# Mutational analysis of a minibinder against a PAAR motif-containing protein

The starting design, an 82-residue minibinder, was modelled with its fourth strand paired against a strand of the target, a PAAR motif-containing protein from Andreprevotia lacus DSM 23236.

Target sequence: MGARHIACVGDLTTTGGVVLPHGANTTLLFGRRTAIIGGMATCLACKGVGTIAKSGGARRLIGDGKEVALHDDIVQCACPSPPKVIAGQHDSSYTDQA

Starting design: VIIELKKKSKDEIKSIIRDSEGEKLMKIVFYYDEKKGKPFIRFVSNSENVPDFLKIAMIVKKIIKDFFKEKGKDVSKKYIFQ

Computed backbone of the complex, before any changes:
């Protein structure tokens, strides 16, 4: 269907990492700040920090000039197979129907 | 942009956002799930020309909040922003 939950700061990744705070947007979705493309997440597998990148559809919600990250977006770190962001808050979603 | 709000039911409000020529840019659906005891928001992009959703979502959220306080009233409202 293409509906994907919106990722937020504090969400986990498939390697046990966590999406880190950013200073880009101030809007809260039910008390949590949205994660952004270009934001950072830790990775326990490679013991470092990676950059959140799009996976799947390229069109995104934009807030304050930053694109919003979604469930299953990837973390570009040293892992040979990029970890994925796990959106833990299920009260919001995005669908691209353009 | 033009923001059109329609109350679909006592628990669901739909907001359609259009450009000045009437083309649908985005839909925002706010609904309250009584079984889970919390609200939900769905964002649907309908155009390659996506506006800055956070500014629009803040305006729509305020309007929906006020609109939701008019419980049990079937209301459609239209707002125009330059």
């Amino acid at each position: 269907m293409g509906a994907r939950h919106i990722a937020c700061v504090g969400d986990l990744t498939t390697t046990g990492g966590v999406v880190l705070p950013h200073g880009a947007n101030t809007t809260l979705l039910f008390g949590r700040r949205t994660a952004i493309i270009g934001g950072m997440a830790t990775c326990l597998a490679c013991k470092g920090v990676g950059t959140i990148a799009k996976s799947g559809g390229a069109r995104r919600l934009i807030g304050d000039g930053k694109e919003v990250a979604l469930h299953d977006d990837i973390v570009q770190c040293a892992c040979p197979s990029p970890p994925k962001v796990i959106a833990g808050q299920h009260d919001s979603s995005y669908t691209d129907q353009a | 942009v033009i923001i059109e709000l329609k109350k679909k039911s006592k628990d669901e409000i739909k907001s359609i956002i259009r450009d000045s020529e009437g083309e649908k840019l985005m839909k925002i659906v706010f609904y309250y799930d009584e079984k889970k005891g919390k609200p939900f928001i769905r964002f649907v992009s309908n155009s390659e020309n996506v506006p800055d959703f956070l500014k629009i979502a803040m305006i729509v959220k305020k309007i929906i909040k006020d609109f939701f306080k008019e419980k049990g009233k079937d209301v459609s409202k239209k707002y125009i922003f330059q």

Binder Ile41, Phe43 and Ser45 formed backbone hydrogen bonds along the target stretch from Asp91 to Ala98. The binder's following loop and the start of its helix lay against the target loop spanning Arg59 to Asp64. All structures were predicted, and every binding outcome was computed from their interfaces rather than measured.

## Round 1: S47A

Binder loop residue Ser47, which grazed target Arg59 and Ala98, became alanine. Predicted binding was reduced, and the starting design remained the incumbent. The variant could not be placed reliably, and such marginal contacts did not explain the loss.

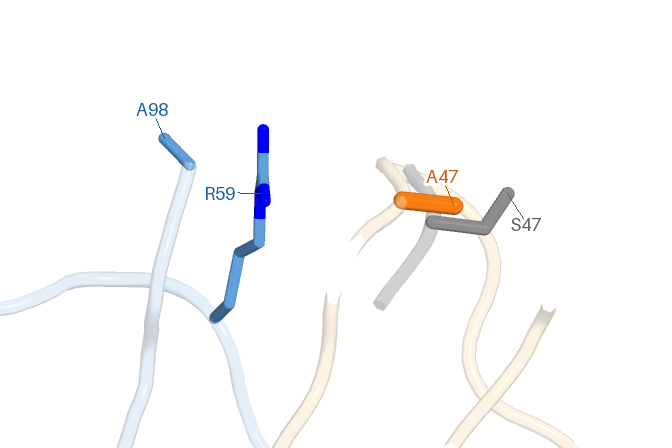
S47A near target Arg59 and Ala98, with the old side chain gray, the new one orange and target residues blue. Only one of the repeated predictions is pictured each time, with dashes for its possible hydrogen bonds; the discussion ignores those that don't recur across predictions.

## Round 2: F43L and P51Y

On the binder's pairing strand, Phe43 rested against target Ile6, Leu29 and Leu61, while loop residue Pro51 brushed target Ile62. The calculation disfavored their replacement with leucine and tyrosine. No dependable pose emerged, but leucine may have filled the hydrophobic patch less fully.

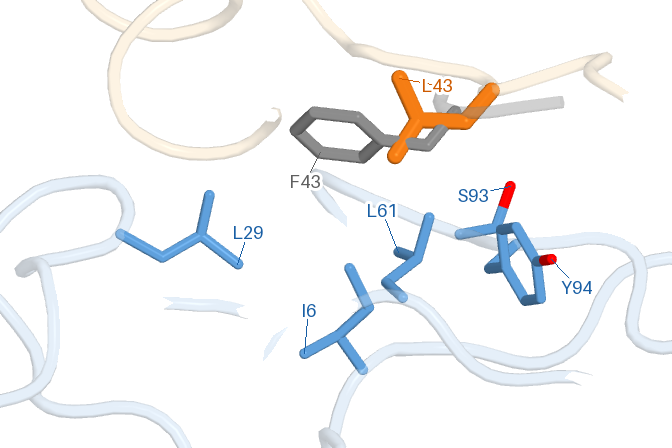
F43L beside target Ile6, Leu29, Leu61 and Tyr94.

## Round 3: V44T and S45Y

Binder strand residues Val44 and Ser45, which met target Gln97 and Tyr94 respectively, became threonine and tyrosine. The result was a predicted loss. The binding geometry was uncertain, although tyrosine might have crowded the paired strands.

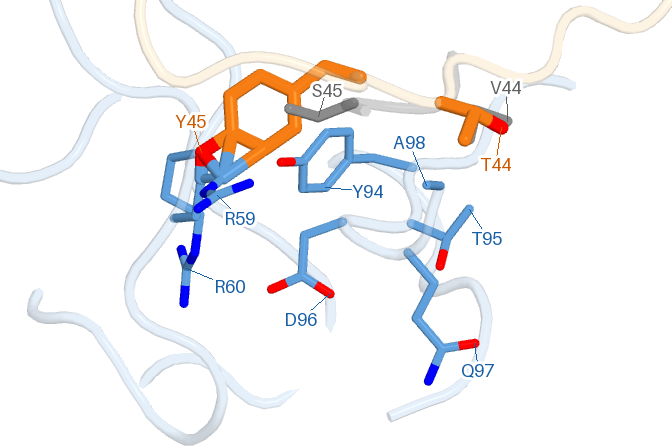
V44T and S45Y with target Arg59, Arg60 and Tyr94 through Ala98.

## Round 4: F40K and I41T

Lysine replaced binder Phe40, which lay against target His90 and Asp91, and threonine replaced its strand neighbor Ile41, which touched target Phe30. Predicted affinity rose, and the variant became the incumbent. Lys40 contacted target Asp91, while Thr41 preserved isoleucine's contacts. Binder Phe43 also reached target Phe30, and binder Phe53 and Leu54 reached target Leu29. A positive charge plausibly suited the aspartate, though the mutations were not separated.

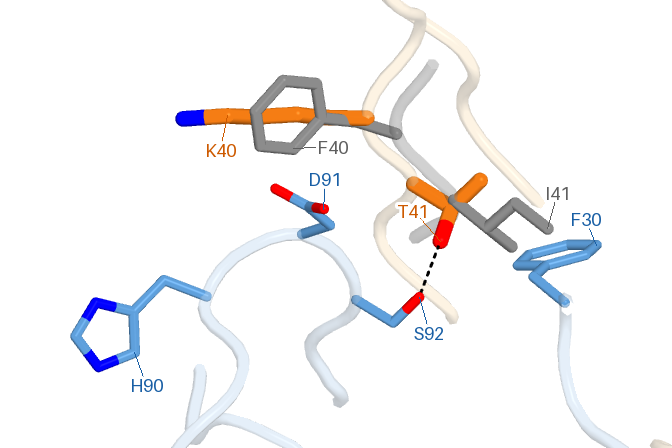
F40K and I41T near target Phe30, His90 and Asp91.

## Round 5: F43L and E48P

F43L, at the target's hydrophobic patch, was combined with proline in place of binder Glu48, a loop residue salt-bridged to target Arg59. Predicted affinity fell sharply. No trustworthy complex was obtained, and losing either the ring or the salt bridge could have contributed.

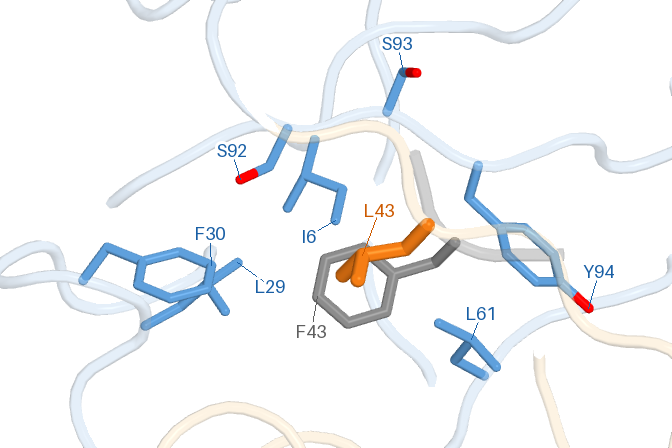
F43L among target Ile6, Leu29, Phe30, Leu61 and Tyr94.

## Round 6: K14E

Lys14, on the binder's second strand and without steady target contact, became glutamate. The calculation favored this mutation, which was carried forward. Glu14 likewise made no lasting contact, but binder Ser45 gained hydrogen bonds to target Tyr94 and Asp96. The effect was presumably indirect, and the contacts did not reveal its mechanism.

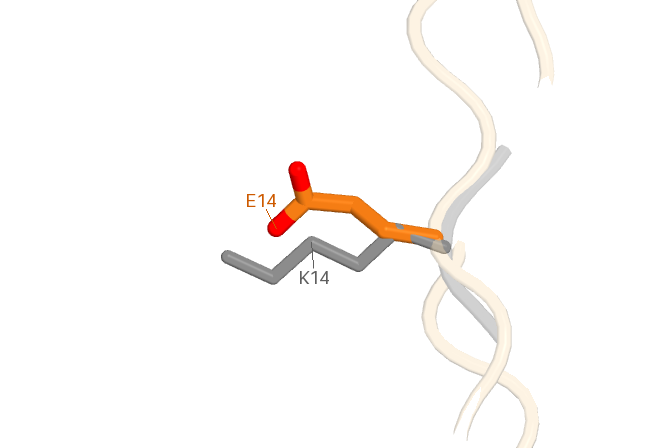
K14E, with no target residue close enough to be drawn.

## Round 7: N46K and E48P

Binder loop residues Asn46, skimming target Gln97 and Ala98, and Glu48, now skimming target Arg59 and Ala98, became lysine and proline. A large predicted loss followed, with no reliable placement. As in round 5, proline may have restricted the loop unfavorably.

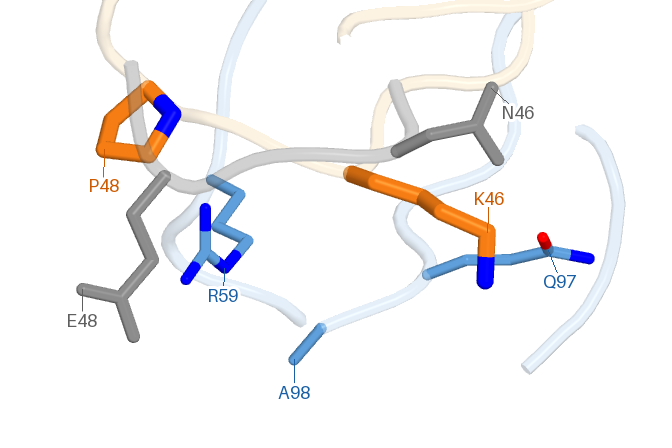
N46K and E48P near target Arg59, Gln97 and Ala98.

## Round 8: T41Q and F43L

Glutamine replaced binder Thr41, which touched target Phe30, and leucine replaced binder Phe43 over target Ile6, Leu29 and Leu61. The pair was strongly disfavored by the calculation, and its pose was unresolved. Every F43L variant had fared poorly, suggesting a need for the ring, although each carried another mutation.

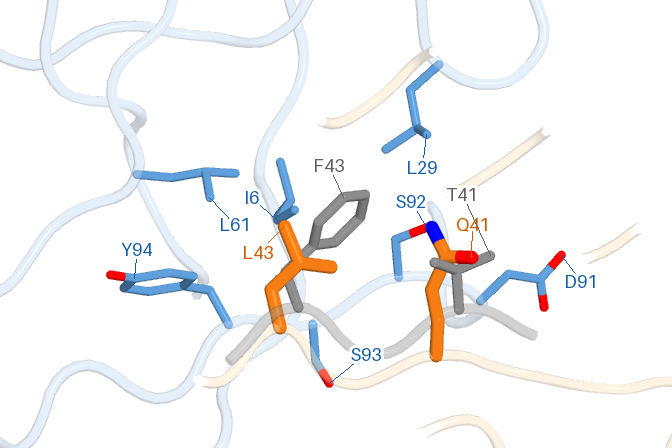
T41Q and F43L with target Ile6, Leu29, Leu61 and Asp91 through Tyr94.

## Round 9: K40Y and E48Y

Tyrosines replaced binder Lys40, against target Asp91, and binder Glu48, lightly touching target Arg59 and Ala98. These mutations were predicted to diminish binding. Tyr40 met target His90 and Asp91, and Tyr48 met target Arg59. However, binder Val50 left that arginine, and binder Ser45 lost its hydrogen bonds to target Tyr94 and Asp96. The aromatic contacts apparently failed to offset these losses or the removed charges.

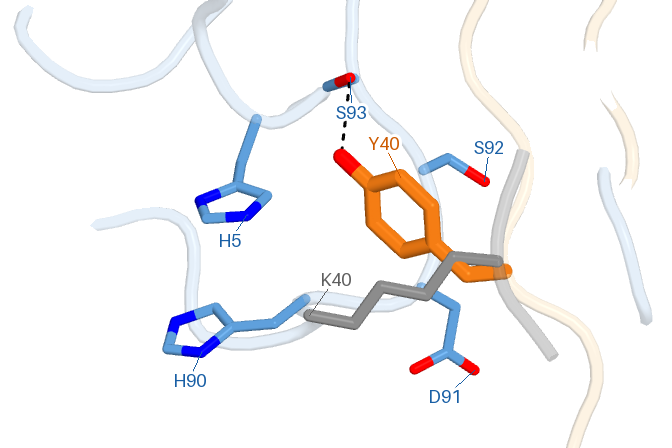
K40Y near target His5, His90 and Asp91.

## Round 10: L54I and A57L

In the binder helix, Leu54 contacted target Asn25, Thr27, Leu29 and Gly63, while Ala57 scarcely reached target Phe30. Changing them to isoleucine and leucine gave a large predicted gain and a new incumbent.

Ile54 sat against target Asn25, Thr26, Gly63 and Asp64, and Leu57 covered target Leu29. Binder Phe30 also reached that leucine, binder Phe43 shifted from it to target Leu28, and binder Pro39 replaced Thr41 against target Phe30. Binder Asp52 no longer lay close to the like charge of target Asp64. Better hydrophobic packing and less repulsion probably helped, but neither mutation could be credited alone.

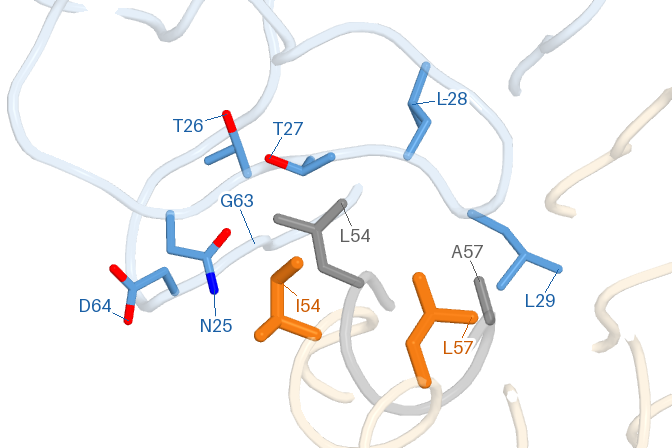
L54I and A57L with target Asn25 through Leu29, Gly63 and Asp64.

## Round 11: M26H and I64V

Met26, on the binder's third strand and just touching target Leu61, became histidine, while helix residue Ile64, against target Leu29, became valine. Predicted binding was greatly reduced. The pose was uncertain, but a more polar residue and a shorter one could each have weakened hydrophobic packing.

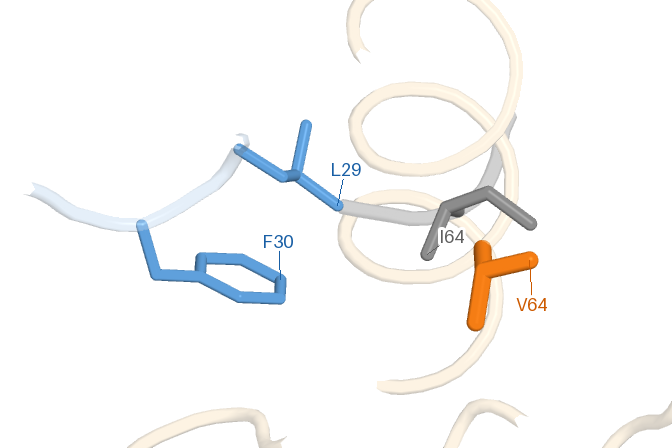
I64V near target Leu29 and Phe30, with the variant laid onto the earlier design's pose.

## Round 12: K38E and K61A

Binder strand residue Lys38, salt-bridged to target Asp91, became glutamate, and helix residue Lys61, grazing target Leu29, became alanine. Predicted affinity dropped steeply. Although no credible pose was available, repulsion between Glu38 and the target aspartate was a plausible contributor.

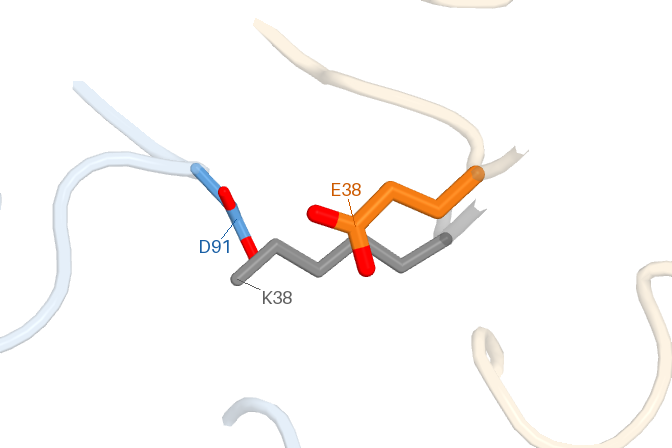
K38E beside target Asp91.

## Round 13: T41I and L57Y

Binder Thr41, backbone-bonded to target Asp91 and Ser93, reverted to isoleucine, and binder Leu57, on target Leu29, became tyrosine. The calculation strongly disfavored the combination. Ile41 touched target Phe30, and Tyr57 touched target Thr27 and Leu29. Binder Phe43 moved from target Leu28 back to Leu29, binder Phe30 lost its contact there, and binder Ser45 lost its bond to target Asp96. The bulky tyrosine may have disrupted the arrangement from round 10, though the reversion could also have mattered.

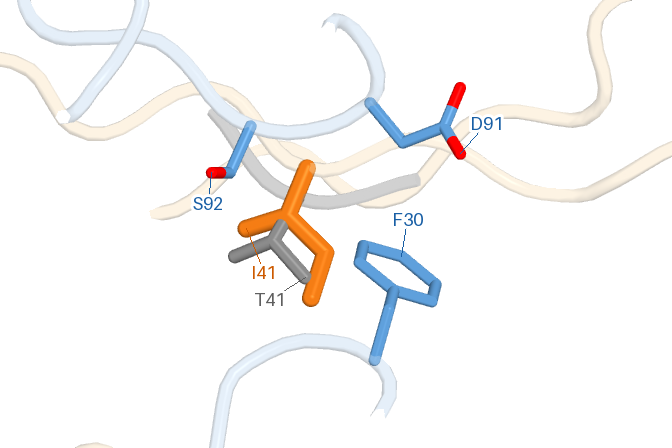
T41I near target Phe30, Asp91 and Ser92.

## Round 14: K40M

Binder Lys40, against target Asp91, was mutated alone to methionine. This was predicted to diminish binding greatly. Met40 still touched the aspartate, while binder Lys65 lost contact with target Leu29. Because methionine is similar in size but neutral, the result pointed to the charge, consistent with the poorer variants bearing phenylalanine or tyrosine here.

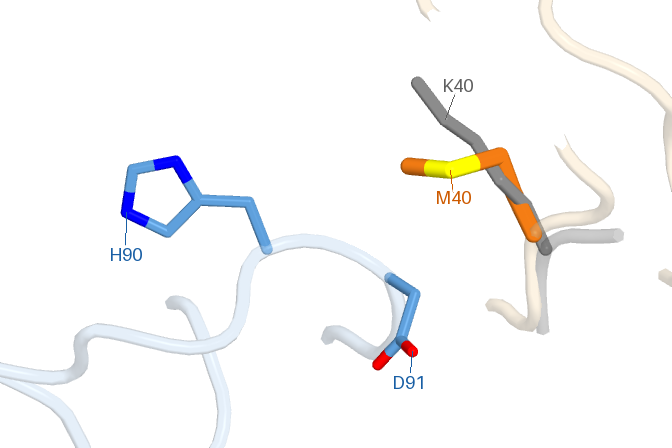
K40M beside target His90 and Asp91.

## Round 15: F53L and L57F

Binder Phe53, nestled among target Thr26, Leu28, Leu61, Ile62 and Gly63, exchanged residue types with binder Leu57, on target Leu29. The swap produced a large predicted loss. Leu53 kept the backbone bond to target Ile62 but packed only against Leu28 and Leu61, while Phe57 met target Leu28 and Leu29. Binder Ser45 again lost its bond to target Asp96. A ring one helical turn away seemingly could not replace the broad coverage of Phe53.

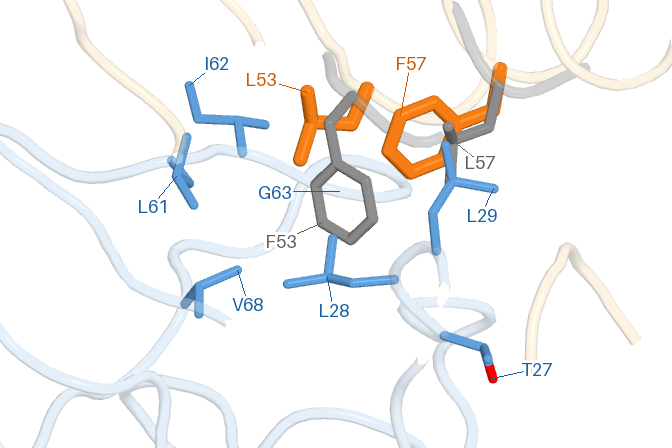
F53L and L57F among target Leu28, Leu29, Leu61, Ile62 and Gly63.

## Round 16: D52N and K65Y

Binder loop residue Asp52, hydrogen-bonded to the backbone of target Asp64 and Gly65, became asparagine. Binder helix residue Lys65, lying across target Leu29 and Phe30, became tyrosine. Predicted binding was much reduced, and the variant's position was uncertain. Asparagine may have held the backbone amides less well than a carboxylate, or tyrosine may have fitted poorly.

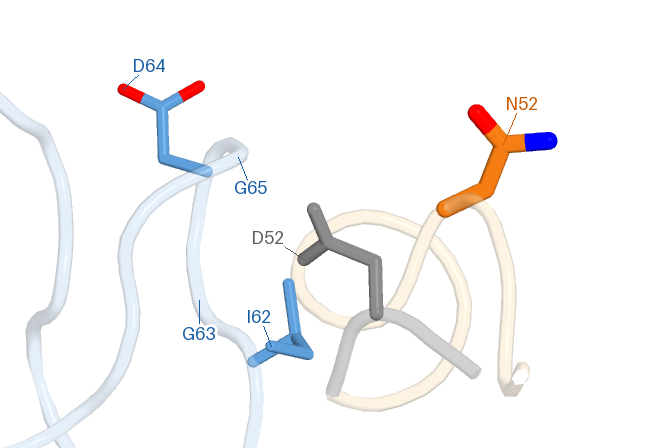
D52N near target Ile62 through Gly65, with the variant laid onto the earlier design's pose.

## Round 17: T41Q and S47V

Glutamine replaced binder Thr41, paired with target Asp91 and Ser93, and valine replaced binder Ser47, at the fringe of target Arg59 and Ala98. Predicted affinity fell substantially, without a dependable pose. Glutamine favors strands less than threonine does, and the loop may have preferred serine, in keeping with round 1.

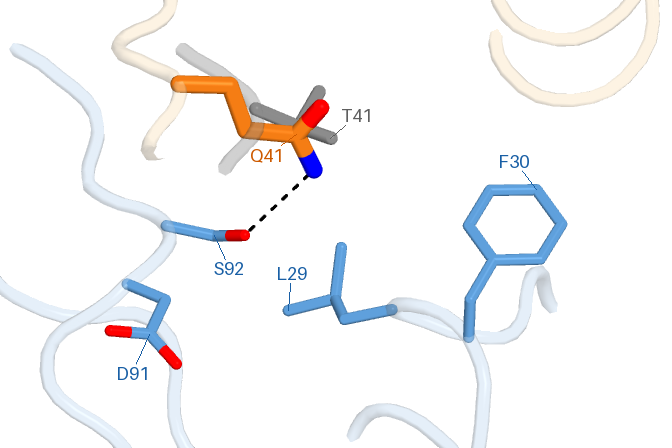
T41Q near target Leu29, Phe30, Asp91 and Ser92.

## The design carrying K14E, F40K, I41T, L54I and A57L

The round 10 incumbent, which retained the mutations from rounds 4 and 6, was the best overall. Its interface was confidently modelled, and predicted binding was greatly improved over the start.

Final design: VIIELKKKSKDEIESIIRDSEGEKLMKIVFYYDEKKGKPKTRFVSNSENVPDFIKILMIVKKIIKDFFKEKGKDVSKKYIFQ

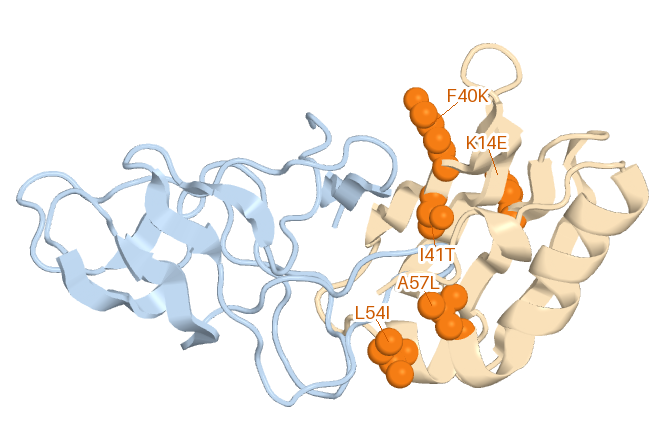
The final complex, with the target pale blue, the binder pale orange and side chains that differ from the start as orange spheres.

The predictions favored a binder strand paired through positions 41, 43 and 45 with target Asp91 to Ala98. Its preferred side chains were lysines at 38 and 40 beside target Asp91, threonine at 41, phenylalanine at 43 over target Ile6, Leu28, Leu61 and Tyr94, and a small hydrogen-bonding serine at 45. Beyond the strand, they favored binder Ser47, Asp52 facing the target's loop backbone, and Phe53 and Ile54 between the target loops. Aliphatic side chains at binder positions 57 and 64 suited target Leu29, and binder Glu14 appeared to help indirectly.

The calculations argued against removing positive charge near target Asp91, shrinking binder Phe43 or Phe53, and placing glutamine at binder position 41, proline at 48 or an aromatic ring at 45 or 57. Only positions 14, 40 and 47 were mutated singly, so the other preferences remained inferences from paired mutations.